Researcher: The target is the Nudix hydrolase domain-containing protein from unclassified Rhodobacter, and the binder is a 92-residue minibinder.
Target sequence: MRLSALLQAIVRRPEFVQIGALCYRVGQHGPDVLLITTRGTGRWTIPKGWPIKGKDSAGTALQEAWEEAGIREGKCSAKSIGSYASSKEVYLSFKKHTRIYVYLVSVTRVKESFPESHERTLKWQHHKAAANMVDEPELRDFLFDLDKLI
Starting binder sequence: SIDLDNMSKEEKVKILEDLIEDLKKFMKEGNKKKFKQAAEALIMVYVIMAEAGYLPDKDADLMDELFEKLGKKKTEKEKLKFLKELLKKAQQ

In silico complex, binder last:
Amino acid sequence: MRLSALLQAIVRRPEFVQIGALCYRVGQHGPDVLLITTRGTGRWTIPKGWPIKGKDSAGTALQEAWEEAGIREGKCSAKSIGSYASSKEVYLSFKKHTRIYVYLVSVTRVKESFPESHERTLKWQHHKAAANMVDEPELRDFLFDLDKLI
Amino acid sequence: SIDLDNMSKEEKVKILEDLIEDLKKFMKEGNKKKFKQAAEALIMVYVIMAEAGYLPDKDADLMDELFEKLGKKKTEKEKLKFLKELLKKAQQ
């Protein structure tokens, strides 16, 4: 296969798709959300991952919330509340984004020991403060307006 | 034209193998631009394989992690070694 043809195929391919879990608990002063750090760059984000074969998107969101953030039990929304584009560097002289479809997860039980507990920093944060901690504009909007979305 | 999403796991592994041979060729020729393009293409095909469920690596930030690791390598020889490790993982 010629390199130029392969590069064109990569450029024309649809963006990557992932499922995100916006995990929250409602307190006296509105919802608190759970943020985690990315493994590589240590940036604040929500639990997310690739669609899982044999699971619907809500099942994927719950699985990622467990594996990445220790959410043992929670109620996941039936539909996404929307999506956001990941913050990605330009490479191959073109932009390539991952689109993360966001599902709400109302958290009922957490555990301190979970699959990625040694690789992730976790922070429960008031939703408006959490909006200032993430880089992606659309994710900031979901976090800031979370009280209107639940 | 090429449709990466309709290719089998084995066809994608063949693409990675061919890219490794291309990288060796471009390094010998001193073609830095094509070396960079082939390296980036290899990472992209590897991430496509992860998305398809062909790899054990489930990290949502895989693409960012691999490009960061590639960028931290100082020489083309070091970059090639890193990319061969990805091929080896894809062949398992």
């Amino acid at each position: 296969m010629r390199l130029s043809a392969l590069l064109q195929a990569i450029v024309r391919r649809p963006e990557f798709v992932q499922i995100g879990a916006l995990c929250y608990r409602v307190g006296q002063h509105g919802p608190d959300v759970l943020l985690i750090t990315t493994r590589g760059t240590g940036r604040w984000t929500i639990p997310k991952g690739w669609p899982i074969k044999g699971k619907d998107s809500a099942g994927t969101a719950l699985q990622e919330a467990w594996e990445e953030a220790g959410i043992r039990e929670g109620k996941c929304s039936a539909k996404s509340i929307g999506s956001y584009a990941s913050s990605k560097e330009v490479y191959l002289s073109f932009k390539k984004h991952t689109r993360i479809y966001v599902y709400l997860v109302s958290v009922t039980r957490v555990k301190e020991s979970f699959p990625e507990s040694h690789e992730r920093t976790l922070k429960w944060q008031h939703h408006k403060a959490a909006a200032n901690m993430v880089d992606e504009p659309e994710l900031r909007d979901f976090l800031f307006d979370l009280d209107k979305l639940i | 034209s090429i449709d990466l999403d309709n290719m089998s796991k084995e066809e994608k592994v063949k693409i990675l193998e061919d890219l490794i041979e291309d990288l060796k060729k471009f390094m010998k020729e001193g073609n830095k631009k094509k070396f960079k393009q082939a390296a980036e293409a290899l990472i992209m095909v590897y991430v496509i394989m992860a998305e398809a469920g062909y790899l054990p690596d489930k990290d949502a930030d895989l693409m960012d992690e691999l490009f960061e690791k590639l960028g931290k390598k100082k020489t083309e020889k070091e970059k090639l070694k890193f990319l061969k490790e990805l091929l080896k993982k894809a062949q398992q």

Modeller: Every structure and every outcome we discuss is computed by a structure prediction model; no assay has measured any of it.

Researcher: Trial 1 puts V45I/I48L/E51M into helix 2. Can I order it without worrying about losing binding?

Modeller: Yes, predicted binding should hold steady, though it gains nothing, so the working design stays as it was. I45 reaches the target's L6 more firmly than V45 did, and L48 keeps I48's contacts with the target's R13 and F16. M51 still covers the target's F16 and W50 but gives up E51's salt bridge with R13. Perhaps the added greasy contact offsets the lost charge pair.

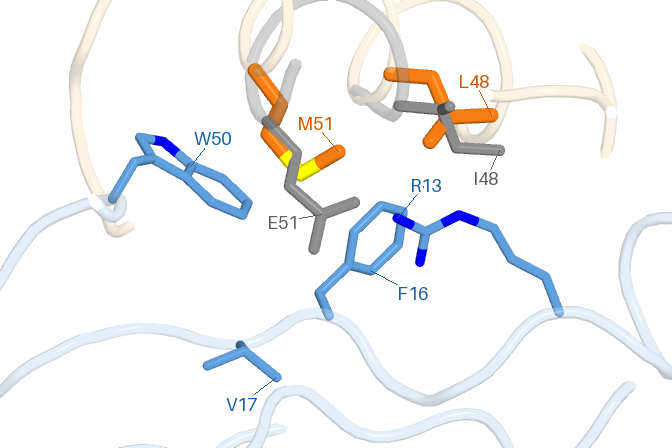
Close-up of I48L and E51M beside the target's R13, F16, V17 and W50, with the old side chains gray, the new ones orange and the target's residues blue. Throughout, dashed lines are the polar contacts of just the one model drawn; the text counts only contacts that most of the models share.

Researcher: Trial 2 is L4F/A38P/A41L, with L4 in the N-terminal loop and the two alanines in helix 2. Could you kindly advise me whether it weakens or strengthens the grip of this binder on the target?

Modeller: It weakens it, by a large predicted margin, and the working design is kept. L4 sat against the target's L6, A9 and I10, A38 against L3, and A41 only grazed that same greasy patch. The variant gets no dependable placement, so its new contacts can't be read. Proline commonly disrupts helices, which makes A38P a likely suspect, but the trial doesn't isolate it.

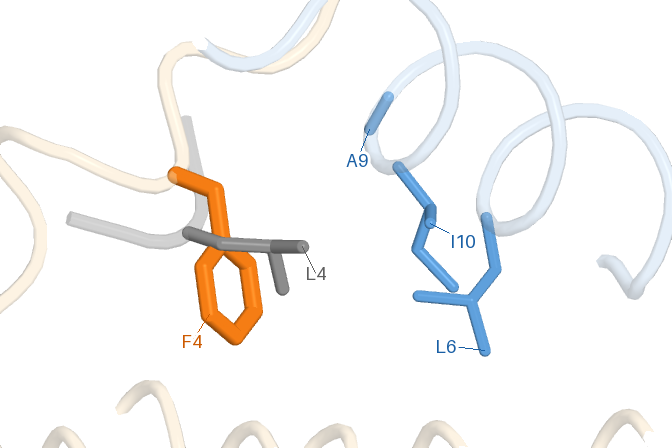
Close-up of L4F, laid onto the earlier design's pose, near the target's L6, A9 and I10.

Researcher: Trial 3 is A41M/E51I in helix 2 and F67I in helix 3. Before I put it on the order sheet, tell me: does it hurt binding to the target?

Modeller: Yes, predicted binding suffers badly, and the working design doesn't change. M41 actually gains ground, pressing on the target's L3, L6, L7 and I10. I51 keeps F16 and W50 but loses the salt bridge with R13. F67 had lain against the target's Y91, while I67 only grazes V90. Losing that aromatic pairing may be part of the cost; the three mutations can't be separated.

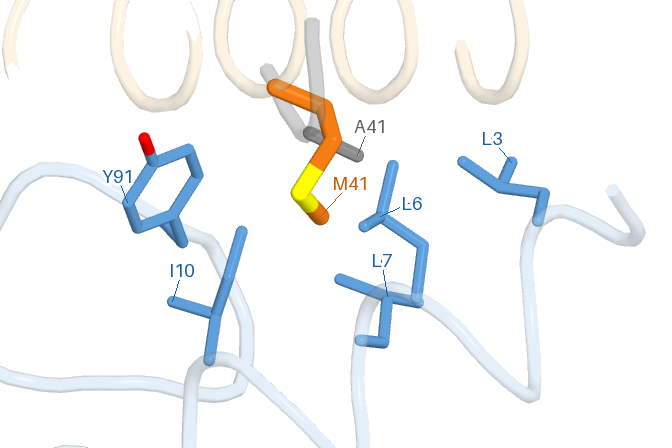
Close-up of A41M with the target's L3, L6, L7, I10 and Y91.

Researcher: Trial 4 is F26M in helix 1, M44L in helix 2 and A60K in the loop before helix 3. Can I order it without worrying about losing binding?

Modeller: No, predicted binding drops sharply, and the working design stands. F26 had touched the target's L3, M44 had covered I10, F16 and K96, and A60 had sat against K48 while its backbone hydrogen-bonded to Q18. None of these can be traced in the variant, which has no reliable pose. K60 would bring a positive charge towards the target's K48, a plausible source of repulsion, though not a proven one.

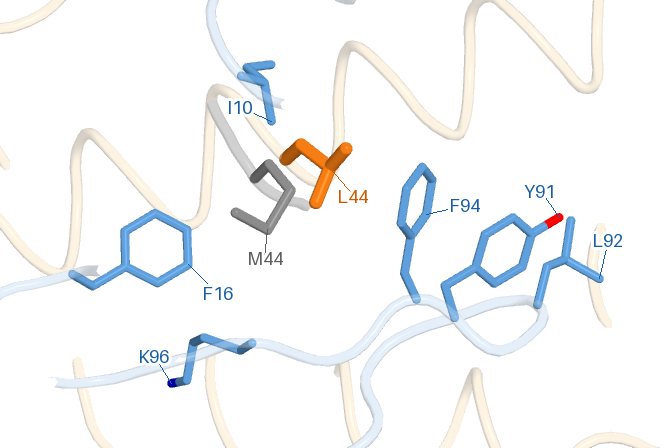
Close-up of M44L with the target's I10, F16, Y91, L92, F94 and K96.

Researcher: Trial 5 is D5S in the N-terminal loop, A41L in helix 2 and K58N in the loop before helix 3. Does it weaken or strengthen the grip?

Modeller: Neither; the predicted grip is essentially unchanged, and the working design carries on. S5 loses D5's contact and salt bridge with the target's R13. L41, however, settles on L3, L6 and L7, which A41 only brushed, and N58 gains a backbone hydrogen bond to W50. Those gains may balance the lost charge pair. A41L also appeared in trial 2, so it is unlikely to explain that failure alone.

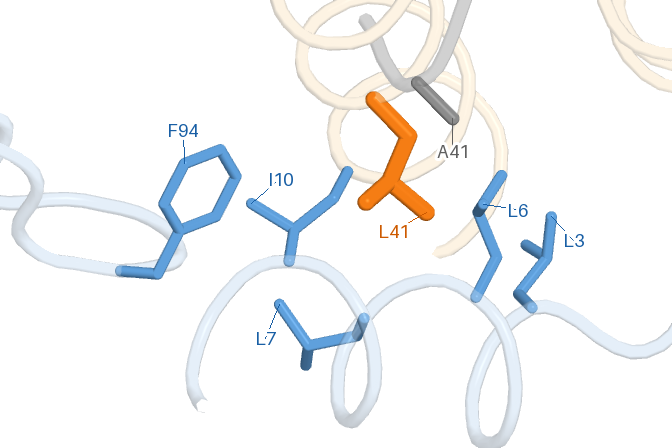
Close-up of A41L with the target's L3, L6, L7, I10 and F94.

Researcher: Trial 6 is I15W in helix 1, M44I in helix 2 and D59W in the loop before helix 3. Does it hurt binding to the target?

Modeller: Yes, the predicted loss is large, so nothing is carried forward. I15 had rested on the target's M1 and L6, and M44 on I10, F16 and K96. D59 had paired with R39 through its charge and with W50 through its backbone. The variant's pose is too uncertain to show what replaces them. W59 removes the negative charge facing R39 and adds much bulk, which may hurt, but the blame is shared among three mutations.

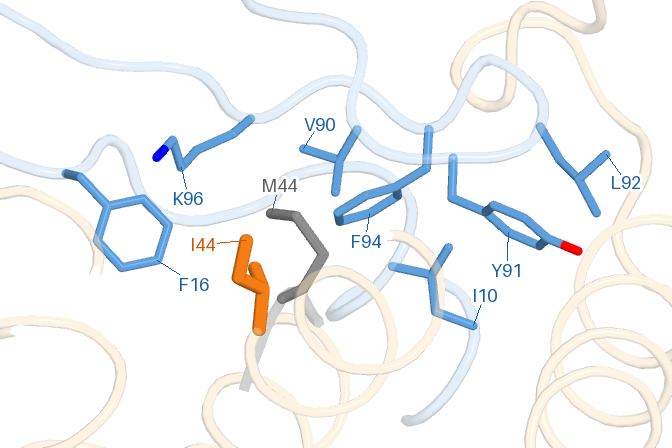
Close-up of M44I with the target's I10, F16, V90, Y91, L92, F94 and K96.

Researcher: Trial 7 is I2W in the N-terminal loop, E40I in helix 2 and D59W again. Can I order it without worrying about losing binding?

Modeller: No, binding is again predicted to fall heavily, and the working design remains. I2 had nestled among the target's M1, A5 and A9, and E40 had leaned on L92. No trustworthy pose emerges, so the contacts don't say which change matters. D59W is common to this trial and the previous one, which makes it suspect without convicting it.

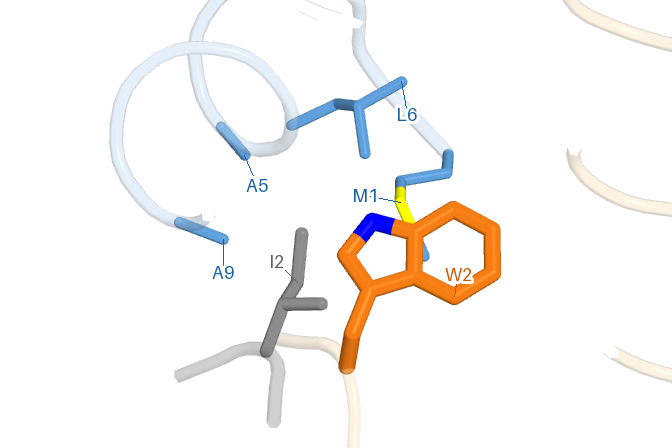
Close-up of I2W, laid onto the earlier design's pose, near the target's M1, A5, L6 and A9.

Researcher: Trial 8 is L23I in helix 1, M44L in helix 2 and Q91K in helix 4. Does it weaken or strengthen the grip?

Modeller: Neither; the prediction is about level, and the working design is retained. Positions 23 and 91 have no steady contact with the target before or after. L44 keeps I10 and K96 and trades F16 for F94, one aromatic neighbour for another. Since M44L is tolerated here, it probably wasn't what sank trial 4.

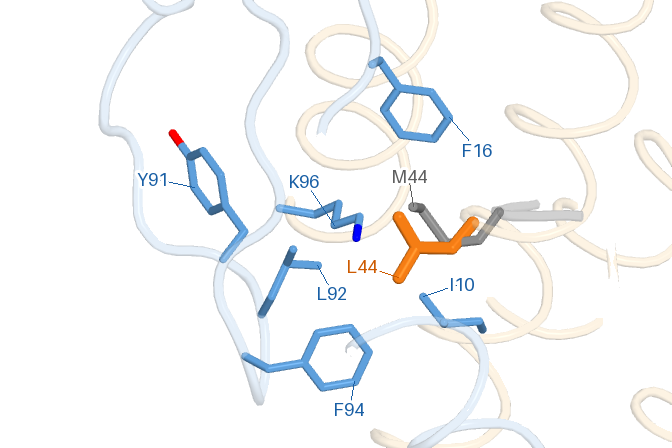
Close-up of M44L with the target's I10, F16, Y91, L92, F94 and K96.

Researcher: Trial 9 is L4T in the N-terminal loop, A41N in helix 2 and E68R in helix 3. Does it hurt binding to the target?

Modeller: Yes, severely, by the prediction, and the working design is untouched. L4 and A41 both face the target's greasy patch around L6 and I10, while E68 only skims T41. The model can't place the variant with confidence. T4 and N41 put polar groups where the target is oily, a reasonable explanation that the trial can't confirm.

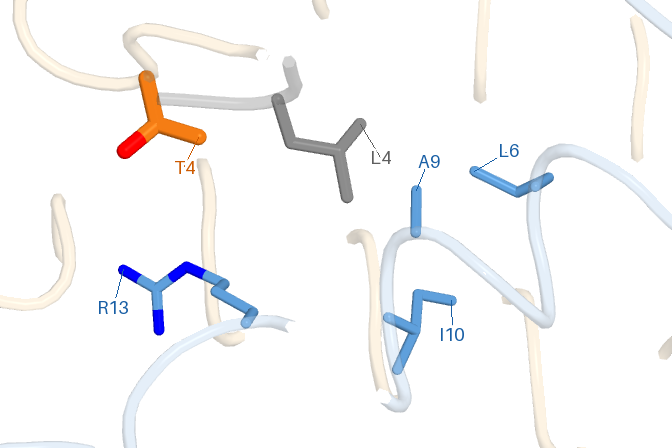
Close-up of L4T, laid onto the earlier design's pose, near the target's L6, A9, I10 and R13.

Researcher: Trial 10 is M7F in the N-terminal loop, V47E in helix 2 and D64K in helix 3. Can I order it without worrying about losing binding?

Modeller: No, a large loss is predicted, and the working design holds its place. M7 had only a light touch on the target's M1, V47 covered F16 and W50, and D64 lay against K88. The variant has no settled pose. E47 would put a charge against two aromatics, and K64 would set lysine near lysine; either could hurt, and neither is isolated.

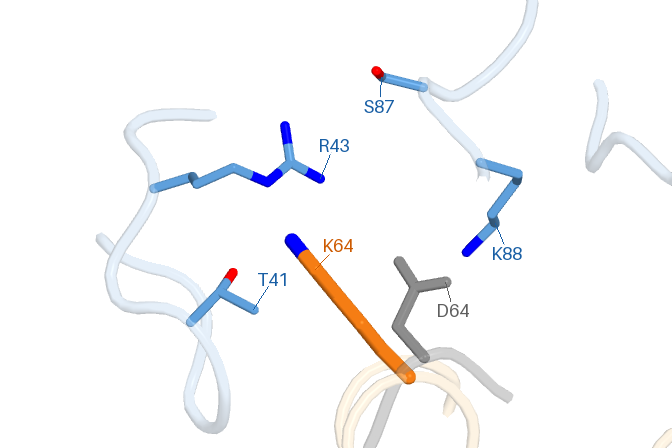
Close-up of D64K, laid onto the earlier design's pose, near the target's T41, R43, S87 and K88.

Researcher: Trial 11 is L19M in helix 1, A41G in helix 2 and D61S in the loop before helix 3. Does it weaken or strengthen the grip?

Modeller: It weakens it greatly in the prediction, so the working design is kept. M19 swaps the target's L6 for L3 and Y91, and G41 retains only a faint touch on L7. S61 loses everything D61 had, namely its contact with T38 and its salt bridge with K48. Losing that charge pair is a likely contributor, though the mutations came together.

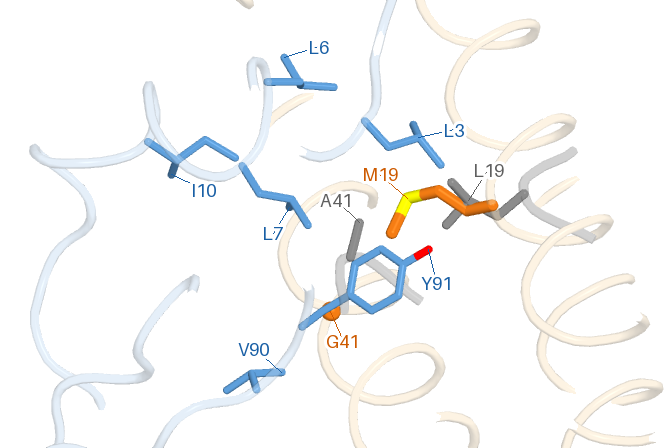
Close-up of L19M and A41G with the target's L3, L6, L7, I10, V90 and Y91.

Researcher: Trial 12 is E40F in helix 2, D59S in the loop before helix 3 and E68Y in helix 3. Does it hurt binding to the target?

Modeller: No, it actually helps, according to the prediction, and all three mutations enter the working design. E40 touched only the target's L92; F40 spreads over L7, I10, V90, Y91 and F94. S59 replaces D59's salt bridge with a hydrogen bond to R39 and keeps the backbone bond to W50, while the binder's D57 picks up a salt bridge with R39. Y68 now rests on T41. A large aromatic suits the greasy pocket at F40, probably a major part of the gain, but the trial doesn't apportion credit.

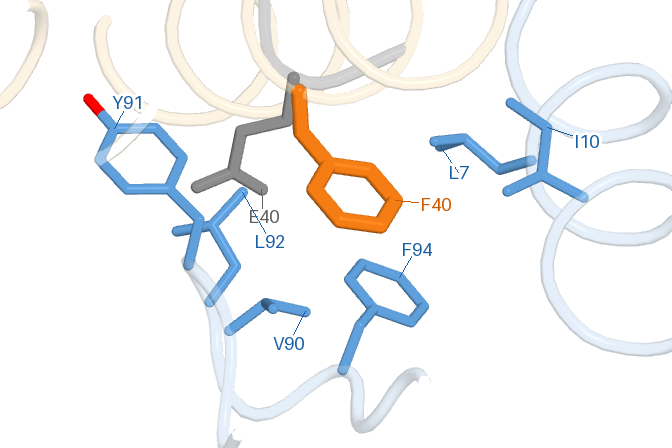
Close-up of E40F with the target's L7, I10, V90, Y91, L92 and F94.

Researcher: Trial 13 builds on that with E51S in helix 2, A60G in the loop before helix 3 and G71K in helix 3. Can I order it without worrying about losing binding?

Modeller: Yes, predicted binding should improve, and these three join the working design too. S51 drops E51's salt bridge with the target's R13 but stays against F16 and W50. G60 keeps its backbone bond to Q18 and adds backbone bonding with K48. Nearby, K58 gains backbone pairing with W50, and S59 now bonds to the target's E68 and R120. K71 touches nothing steadily. The richer loop bonding may explain the gain, perhaps because glycine is small and flexible.

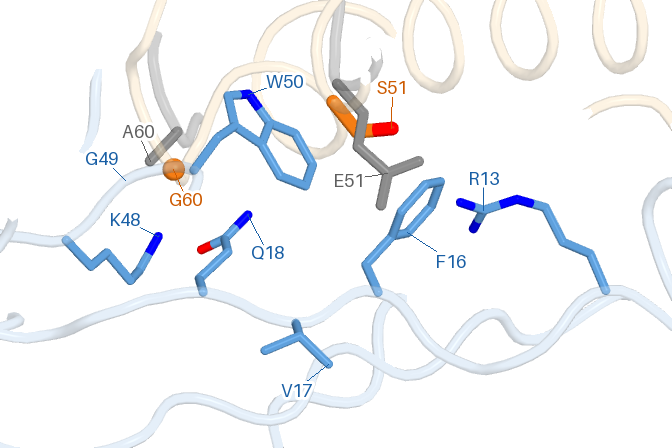
Close-up of E51S and A60G with the target's R13, F16, V17, Q18, K48, G49 and W50.

Researcher: Trial 14 is D5Q in the N-terminal loop, D61E in the loop before helix 3 and E65M in helix 3. Does it weaken or strengthen the grip?

Modeller: It weakens it, with a large predicted drop, so the working design stays put. Q5 loses D5's salt bridge with the target's R13 and merely grazes P14. M65 still lies on R39 but without E65's salt bridge. E61 keeps D61's links to T38, R39 and R120, and even adds a salt bridge with R39. Removing two negative charges that face arginines probably costs more than E61 returns.

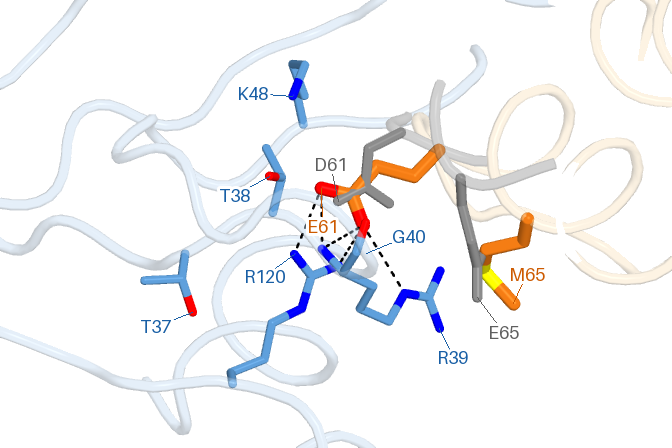
Close-up of D61E and E65M with the target's T37, T38, R39, G40, K48 and R120.

Researcher: Trial 15 is L4I in the N-terminal loop with K58I/D61E in the loop before helix 3. Does it hurt binding to the target?

Modeller: Yes, predicted binding suffers, plainly though less than in trial 14, and the working design is unchanged. I4 loses the target's I10 but keeps L6 and A9. I58 lies on W50 but gives up K58's backbone pairing with it. E61 holds D61's contacts and adds a salt bridge with K48, yet D57 loses R39 and S59 loses both the target's E68 and R120. The weakened loop bonding is the likeliest reason.

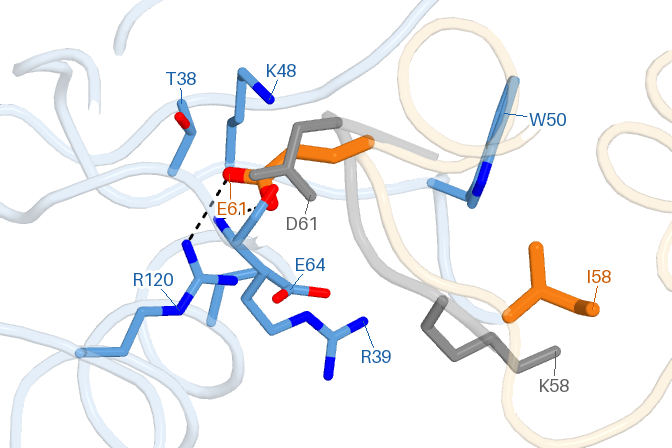
Close-up of K58I and D61E with the target's T38, R39, K48, W50, E64 and R120.

Researcher: So which design comes out on top?

Modeller: The working design from trial 13, predicted to bind better than the start. It carries E40F/E51S/D59S/A60G/E68Y/G71K.
Final binder sequence: SIDLDNMSKEEKVKILEDLIEDLKKFMKEGNKKKFKQAAFALIMVYVIMASAGYLPDKSGDLMDELFYKLKKKKTEKEKLKFLKELLKKAQQ

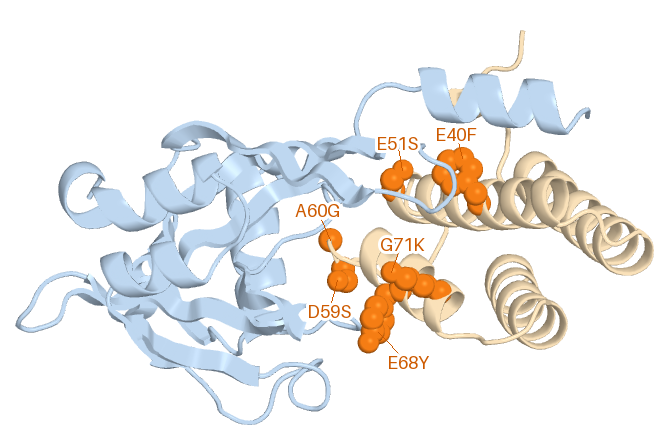
The whole final complex, with the target pale blue, the binder pale orange and the side chains that differ from the start shown as orange spheres.

Researcher: What does this target want from a binder?

Modeller: The predictions favor three things. First, greasy side chains against the target's L3, L6, L7, A9 and I10: I2, L4, I15, L19 and F26 supply them, and every trial that changed L4 lost ground, though never alone. Position 41 accepts alanine or leucine.

Second, a hydrophobic stretch along helix 2: an aromatic at 40, methionine or leucine at 44, and valine at 47 for the target's F16 and W50. Position 51 tolerates methionine or serine, so its salt bridge with R13 looks dispensable.

Third, a compact, well-bonded loop from 57 to 61, with serine at 59, glycine at 60 and aspartate at 61, followed by acids at 64 and 65 facing the target's basic residues. All three trials that altered D61 fared worse, even where glutamate kept the charge. D5 matters less clearly: serine was tolerated there in one combination, while glutamine sat in a losing one.

What the predictions advise against, with the doubt that comes from grouped mutations, is proline at 38, polar or charged residues at 4, 41 and 47, tryptophan at 59, and lysine at 60 or 64.